Mutating an antibody against a DUF1653 protein

The starting design was an antibody Fv that sat with loops from its heavy chain (HC) and light chain (LC) against the N-terminus, a pair of strands and their connecting loop in a DUF1653 domain-containing protein from Gammaproteobacteria. All structures and binding outcomes here were predicted in silico from a model's assessment of the interface, not measured.

Target: MLKTGTYQHFKGNYYQVLHIGRHSETEEYMVVYHPADNKEDIWLRPLTMFDETIERDGKMLKRFSFVKP

Starting design: VH: EVQLVQSGAEVKKPGASVKVSCKASGYTFTDHSIHWVRQAPGQGLEWIGGIRPAYGVTKYRQKFQGRVTMTADTSTSTVYMELSSLRSEDTAVYYCARALIIVRDKGVTLVLDVWGQGTLVTVSS VL: DVQVTQSPSSLSASVGDRVTITCRSSQSVLEIFGRYALSWYLHKPGKAPQLLIYEASTRASGVPDRFSGSGSGTDFTLTISSLQPEDFATYYCMQEDNPSFTFGQGTKVEIK

A model of the two together, with the target as the first chain:
Amino acid sequence: MLKTGTYQHFKGNYYQVLHIGRHSETEEYMVVYHPADNKEDIWLRPLTMFDETIERDGKMLKRFSFVKP
Amino acid sequence: EVQLVQSGAEVKKPGASVKVSCKASGYTFTDHSIHWVRQAPGQGLEWIGGIRPAYGVTKYRQKFQGRVTMTADTSTSTVYMELSSLRSEDTAVYYCARALIIVRDKGVTLVLDVWGQGTLVTVSS
Amino acid sequence: DVQVTQSPSSLSASVGDRVTITCRSSQSVLEIFGRYALSWYLHKPGKAPQLLIYEASTRASGVPDRFSGSGSGTDFTLTISSLQPEDFATYYCMQEDNPSFTFGQGTKVEIK
Repeated sequence: MLKTGTYQHFKGNYYQVLHIGRHSETEEYMVVYHPADNKEDIWLRPLTMFDETIERDGKMLKRFSFVKP
Repeated sequence: EVQLVQSGAEVKKPGASVKVSCKASGYTFTDHSIHWVRQAPGQGLEWIGGIRPAYGVTKYRQKFQGRVTMTADTSTSTVYMELSSLRSEDTAVYYCARALIIVRDKGVTLVLDVWGQGTLVTVSS
Repeated sequence: DVQVTQSPSSLSASVGDRVTITCRSSQSVLEIFGRYALSWYLHKPGKAPQLLIYEASTRASGVPDRFSGSGSGTDFTLTISSLQPEDFATYYCMQEDNPSFTFGQGTKVEIK
């Protein structure tokens, strides 16, 4: 499940997810987001990578966790 | 009117290949992906893969990887699906279908909105 | 691999009956802004499949209001509120997963 709003990266930094689109060539879902402290710094990441679970120090973590709308 | 018109029925022997065509009309061919779905006798629908015609980018179900090739000819608005190393279990009706993103507020999901008439491929010894 | 199972595999019903078909996925269906990447198709012998419902609950253009869809997560339902003679067909749910597709095995609805 993906919503627009504030997310926290597993390293602690916050990001705003603005939209979800599709890659024009592959049609894969793409997340449009920026660092919470720099709204001009627009980033794109495949949904599969944005929403993935990672392993760090033997613990399974979400790469990004939803915080608030 | 959006239409997808497929090539005619084929009869093949095991080990051969088949190439089915799907000619699109009534829309901008390069704006939408085309997907292939088959139905074997007594079975349900099975997605095979799809192609983005403008770019030739394909994605195949893992089961078919290595046996299927999809291509597009933008000059004739036609996609092709070639299935090789045919087996009797490949006997099926093969459909092409257009994928559509139904544009709504933040909606981006794909559906298969227009389908071809189907092409029967029979594989028998 | 995603697996999608429909229930029942077949049913017999009379005109006017309420029919409920369920679709269960082995993985959560993608939910984008409150909309599920799950659709329903009707398939009659000798005809091409036809889109009925998309985003789990939205009727496609021209589809009668007796068809409705609902569900969330892994469990989805197609309901025909009052079965009509033209509704005898096989129904399939389809899950879209970026951008691959997986159909349920189908539910055949036959006249009693």

Numbering runs sequentially along each chain, not by an antibody scheme. Antibody residues carry an HC or LC label, and unlabelled residues belong to the target.

The first two HC loops met the target's acidic loop. HC S33 hydrogen-bonded to E27, HC R52 lay against E27 and bonded to the S24 backbone, and HC Y55 and HC V57 rested on E25. In CDR-H3, HC I101 and HC L110 leaned on R22, the HC V108 backbone bonded to it, and HC K106 lay against H19.

The backbones of LC E31 and LC F33 hydrogen-bonded to that of target L2, while the LC F33 ring nestled among K3, T4, H19 and I20. LC L30, LC I32 and LC N98 gathered around Y29, and LC E96 made a hydrogen bond to Y29 and a salt bridge with R22.

The first mutant changed I to V at HC position 101 and G to N at HC position 107, and it was predicted to bind more tightly. The shorter valine gave up packing on R22 and only grazed E27. The asparagine brushed I20 and Y29, where glycine had made no steady contact. Elsewhere, HC V108 gained packing on I20 and LC F33 on V17, so the benefit may have come from a snugger hydrophobic fit nearby. Both mutations were kept, and this became the parent, the design on which further mutants were built.

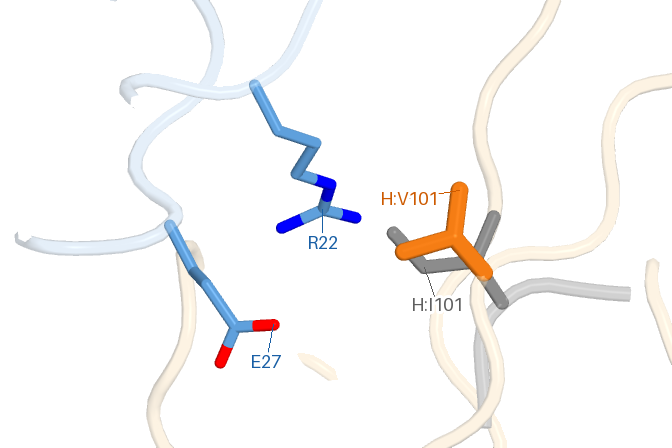
I to V at HC position 101 near target R22 and E27, with the old side chain gray, the new one orange and target residues blue. Only one of the repeated predictions is pictured each time, with dashes for its possible hydrogen bonds; the text follows the consensus of the predictions, so the two can differ.

With K to G at HC position 106, computed binding went down. Lysine had rested on H19, whereas glycine made no lasting contact, and the packing of HC V57 on E25 and LC F33 on V17 also disappeared. Glycine has no side chain and frees the backbone, which may have loosened CDR-H3.

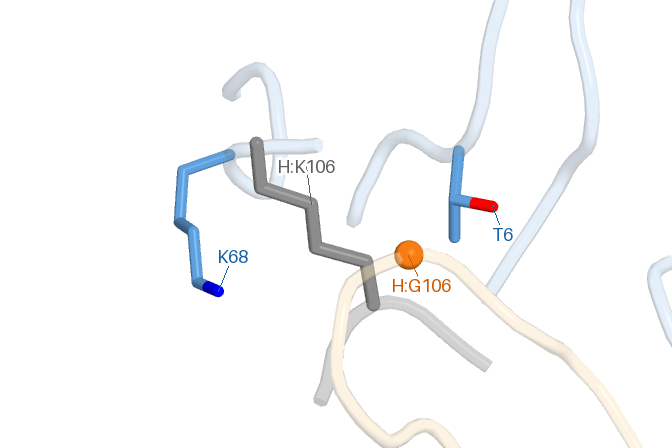
K to G at HC position 106 with target T6 and K68, the old binder overlaid on the new pose.

Another mutant combined R to Q at HC position 52, Y to N at HC position 55, K to H at HC position 106 and E to L at LC position 31. It scored far below the parent. The original residues had engaged S24, E27, E25, H19 and the N-terminus, so both ends of the site were altered at once. The mutant could not be placed reliably on the target, and no single mutation could be blamed.

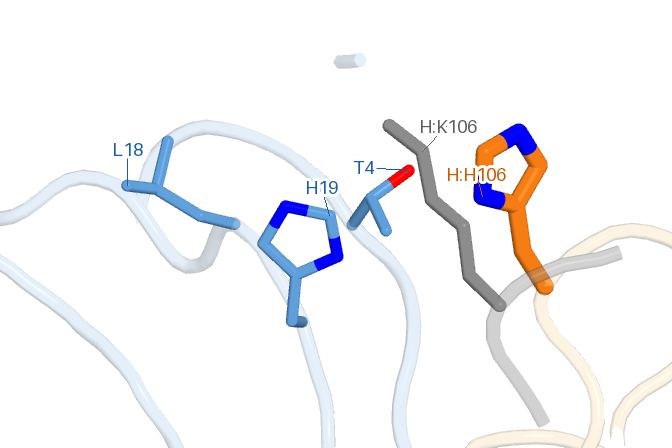
K to H at HC position 106 near target T4, L18 and H19, the mutant overlaid on the parent's pose.

Y to F at HC position 55, K to G at HC position 106, N to G at HC position 107 and P to G at LC position 99 together made a poorer predicted binder. HC F55 still rested on E25, but HC G106 only skimmed H19, HC G107 lost its light touch on I20 and Y29, and LC G99 traded packing on E27 for a faint contact with R22. LC F33 also left V17. A new salt bridge from HC K59 to E28 and packing of LC E96 on Y29 did not compensate, perhaps because the glycines made the loops too mobile.

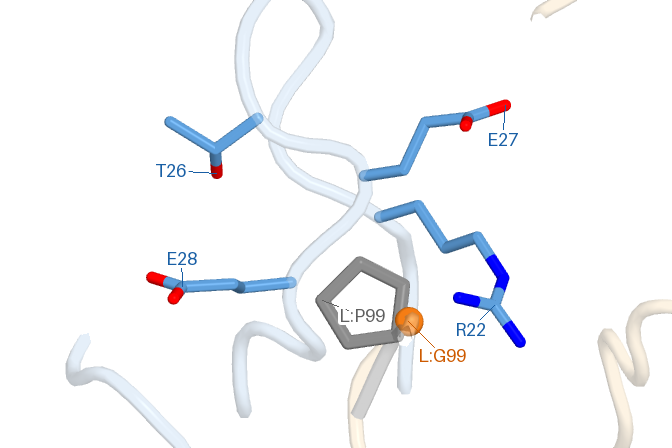
P to G at LC position 99, with target R22, T26, E27 and E28.

After L to F at HC position 110 and E to D at LC position 96, predicted binding was much weaker, and no trustworthy pose emerged. Both original residues had held R22, the leucine by packing and the glutamate by a salt bridge. Aspartate keeps the charge with less reach, while phenylalanine needs more room, so either could have spoiled the fit around that arginine.

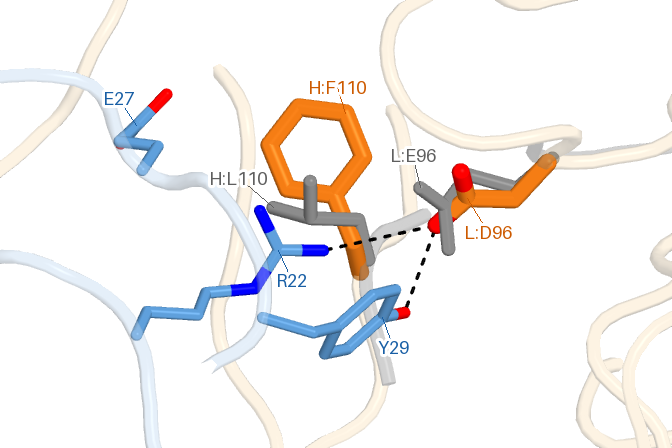
L to F at HC position 110 and E to D at LC position 96, with target R22, E27 and Y29.

On its own, K to V at HC position 106 sent computed binding sharply down. Where the lysine had lain against H19, there was now no dependable complex to inspect. Valine is short, uncharged and branched close to the backbone, and may have suited this loop's shape even less than glycine did.

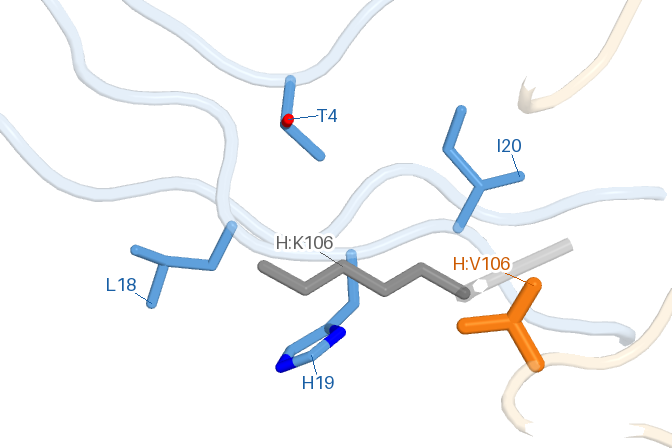
K to V at HC position 106, with target T4, L18, H19 and I20.

Next came Y to W at HC position 55, V to A at HC position 57, K to R at HC position 106 and L to V at LC position 30. This mutant was predicted to bind far more weakly, and its placement was uncertain. It enlarged the ring beside E25, trimmed side chains that had touched E25, T26 and Y29, and put a broader cation beside H19. Preserving the charge at HC position 106 was not enough in this company.

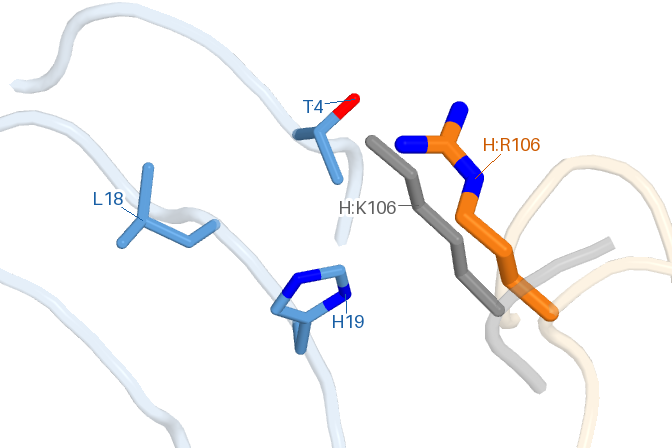
K to R at HC position 106, with target T4, L18 and H19.

F to Y at LC position 33 produced a far poorer predicted binder. The parent's phenylalanine was surrounded by target L2, K3, T4, V17, H19 and I20. Tyrosine adds only a hydroxyl, but an enclosed hydroxyl needs both space and a hydrogen-bond partner. The pocket may have lacked either, though there was no reliable pose to confirm it.

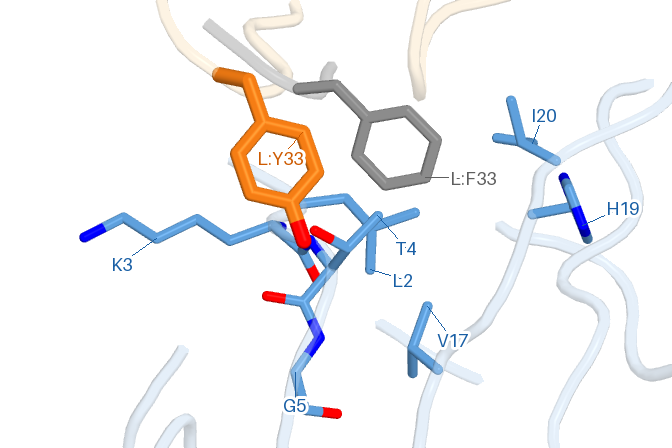
F to Y at LC position 33 among target L2, K3, T4, V17, H19 and I20, the mutant overlaid on the parent's pose.

Pairing K to G at HC position 106 with V to T at HC position 108 gave a mutant that scored below the parent. The valine had packed against I20, G21, R22 and Y29. Now the pose shifted: HC T108 hydrogen-bonded to Q16 and touched A36, while HC G106 bonded through its backbone to T6 in place of the old H19 contact. LC F33 lost its packing on L2 and V17. Threonine resembles valine in shape, but its hydroxyl probably suited the original, largely nonpolar patch less well.

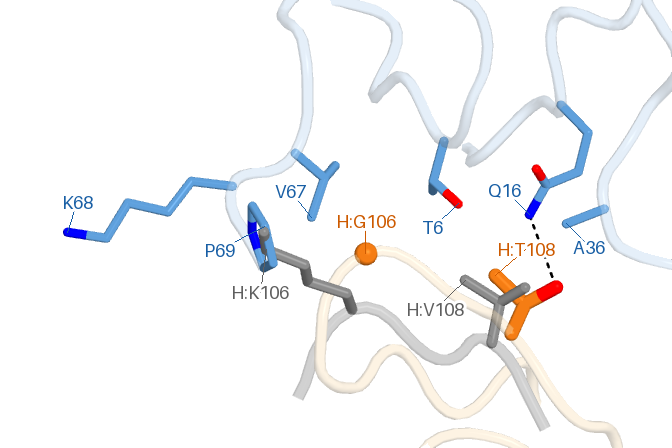
V to T at HC position 108 and K to G at HC position 106 with target residues including T6, Q16 and A36, the old binder overlaid on the new pose.

With V to E at HC position 108, L to N at HC position 110, E to S at LC position 31 and I to V at LC position 32, predicted binding was weaker. The antibody adopted a different pose, in which HC E108 formed a salt bridge with R63 but sat near the like charge of E52. The other mutated positions, formerly against R22, E27, I20, Y29 and the N-terminus, made no consistent contact. Turning central hydrophobic residues polar plausibly cost the antibody its original seat.

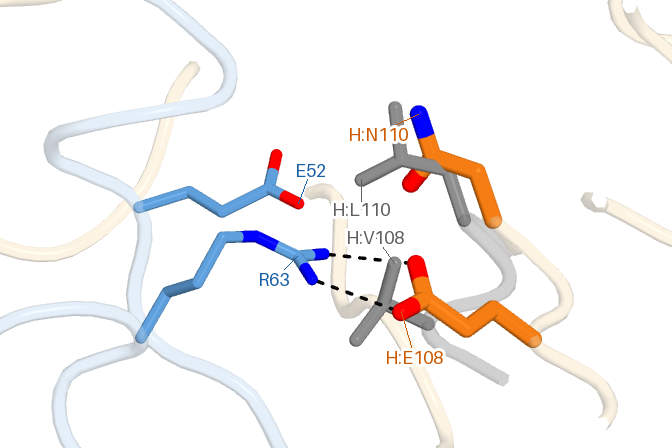
V to E at HC position 108 and L to N at HC position 110 with target E52 and R63, the old binder overlaid on the new pose.

With A to M at LC position 37, computed binding went up. Both alanine and methionine only brushed Y29, and HC K106 actually slipped from packing on H19 to a light touch, so the contacts did not explain the gain. The methionine was carried forward in the new parent.

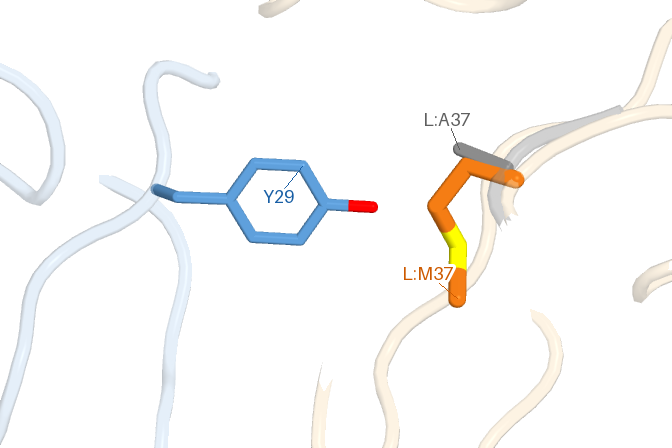
A to M at LC position 37, with target Y29.

The following mutant carried V to E at HC position 108, L to I at LC position 30, I to L at LC position 32 and F to D at LC position 33. It scored far below the parent and had no convincing pose. The original side chains had formed a hydrophobic cover over I20 and Y29. Burying carboxylates there would mean stripping away their water, a likely cost, although the subtler swaps may also have mattered.

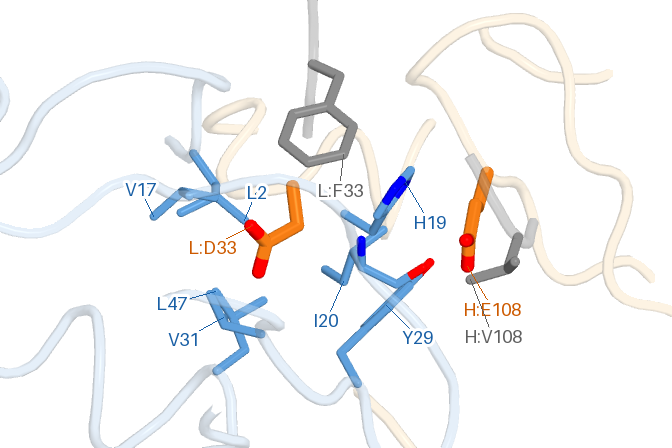
F to D at LC position 33 and V to E at HC position 108 with target residues including V17, H19, I20 and Y29, the mutant overlaid on the parent's pose.

Y to N at HC position 55 with M to W at LC position 37 left predicted binding much weaker. The first removed the ring that had rested on E25, and the second put a rigid, bulky group where flexible methionine had grazed Y29. Without a credible pose, lost packing and crowding both remained possible causes.

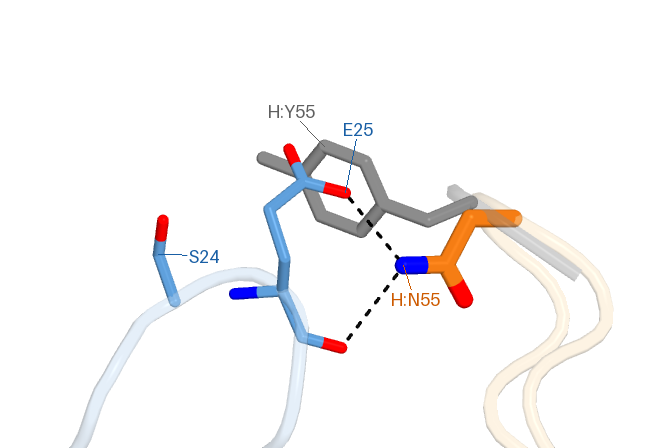
Y to N at HC position 55, with target S24 and E25.

A mutant with H to Y at HC position 35, R to S at HC position 52, K to R at HC position 106 and L to I at LC position 30 was predicted to bind more weakly. It did make new contacts. HC Y35 turned a faint touch on E27 into a hydrogen bond, HC K59 formed a salt bridge with E27, and HC R106 packed on T4 and H19 and bonded to the L18 backbone. However, HC S52 lay against E25 without the arginine's hold on S24 and E27, and LC I30 scarcely reached Y29. LC N98 lost its E28 packing and Y29 backbone bond, and LC P99 left E27. Those losses apparently outweighed the gains.

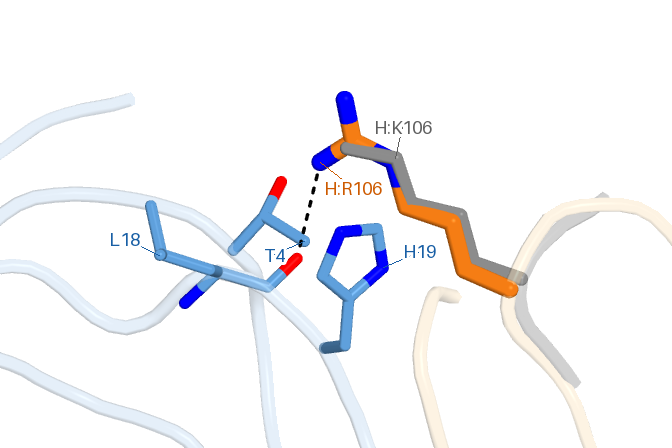
K to R at HC position 106, with target T4, L18 and H19.

E to D at LC position 31 yielded a much poorer predicted binder, with no reliable placement. Glutamate had packed against M1 while its backbone paired with that of target L2. Aspartate is one methylene shorter and has different backbone preferences, so length or loop geometry, more than charge alone, seemed to matter here.

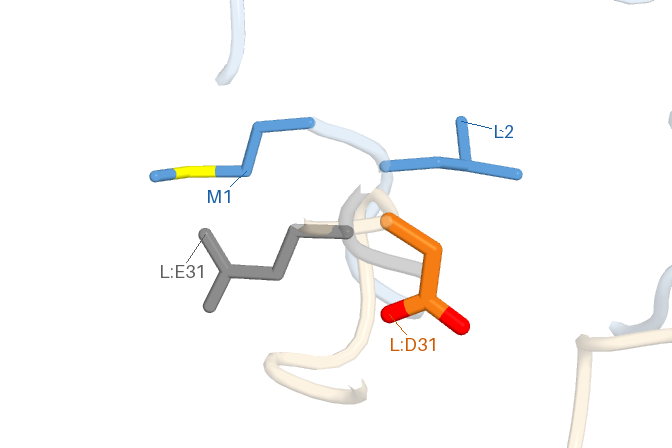
E to D at LC position 31 with target M1 and L2, the mutant overlaid on the parent's pose.

Combining V to I at HC position 57, L to E at HC position 100, P to A at LC position 99 and F to L at LC position 101 made predicted binding stronger. HC I57 kept the contact with E25 but not T26, and LC A99 rested on E27 as proline had. The other two positions had no steady target contact before or after. HC K59 gained a salt bridge with E28 and HC V101 packed on R22, while LC N98 lost packing on Y29. The loops may have settled more favorably, but no mutation could be credited alone. All four entered the parent.

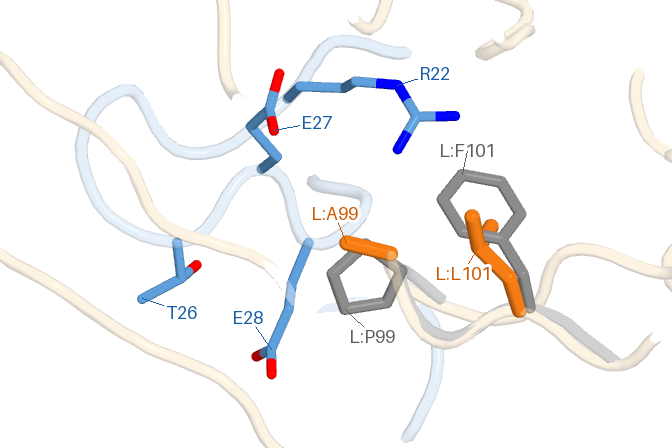
P to A at LC position 99 and F to L at LC position 101, with target R22, T26, E27 and E28.

Y to F at HC position 55 left computed binding essentially unchanged. Either ring lay against E25, suggesting that the hydroxyl contributed little. The parent kept its tyrosine.

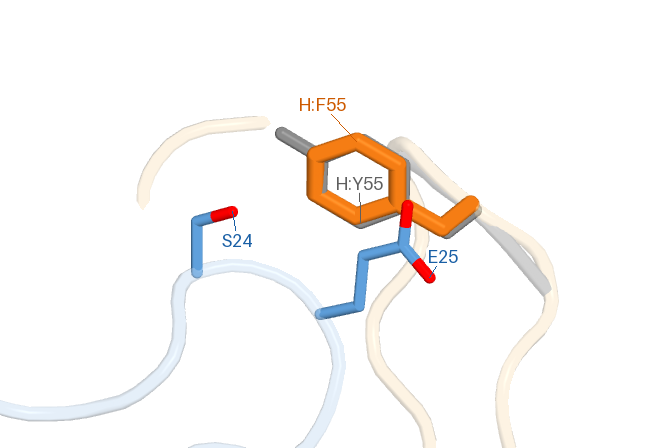
Y to F at HC position 55, with target S24 and E25.

The best design therefore carried HC I57, HC E100, HC V101, HC N107, LC M37, LC A99 and LC L101. It scored far above the starting design, with moderate confidence in its modelled interface.

Final design: VH: EVQLVQSGAEVKKPGASVKVSCKASGYTFTDHSIHWVRQAPGQGLEWIGGIRPAYGITKYRQKFQGRVTMTADTSTSTVYMELSSLRSEDTAVYYCARAEVIVRDKNVTLVLDVWGQGTLVTVSS VL: DVQVTQSPSSLSASVGDRVTITCRSSQSVLEIFGRYMLSWYLHKPGKAPQLLIYEASTRASGVPDRFSGSGSGTDFTLTISSLQPEDFATYYCMQEDNASLTFGQGTKVEIK

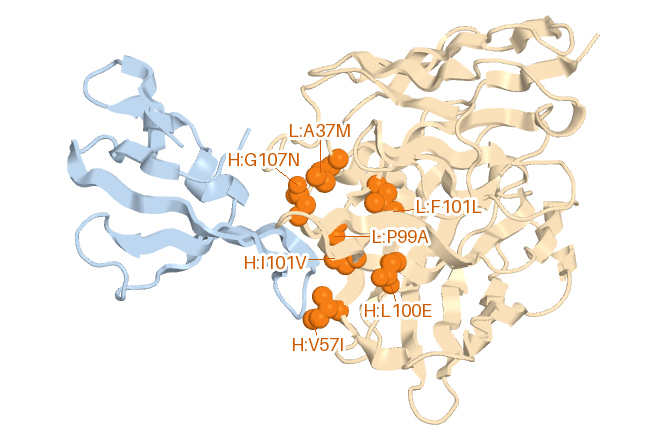
The whole final complex, with the target pale blue, the binder pale orange and side chains that differ from the start as orange spheres.

For this target, the predictions favored a closely fitted hydrophobic core: phenylalanine at LC position 33 in the pocket between the N-terminus and the strand bearing V17 to I20, and valine at HC position 108 beside LC L30 and LC I32 over I20 and Y29. Single mutations supported keeping LC F33, LC E31 and HC K106, although the lysine ended up with little direct contact. Evidence for the rest came from the modelled contacts and combined mutations. R22 was served by the long acidic side chain of LC E96 and by aliphatic HC V101 and HC L110. The acidic stretch from E25 to E28 was met by basic HC R52 and HC K59, the hydroxyl of HC S33, and either tyrosine or phenylalanine at HC position 55.

The predictions disfavored polar or charged groups in the core, glycine or valine at HC position 106, and shortening the contacting glutamates, most clearly LC E31. Computed gains came from changing residues with light or no contact, such as methionine at LC position 37, while leaving the central side chains intact.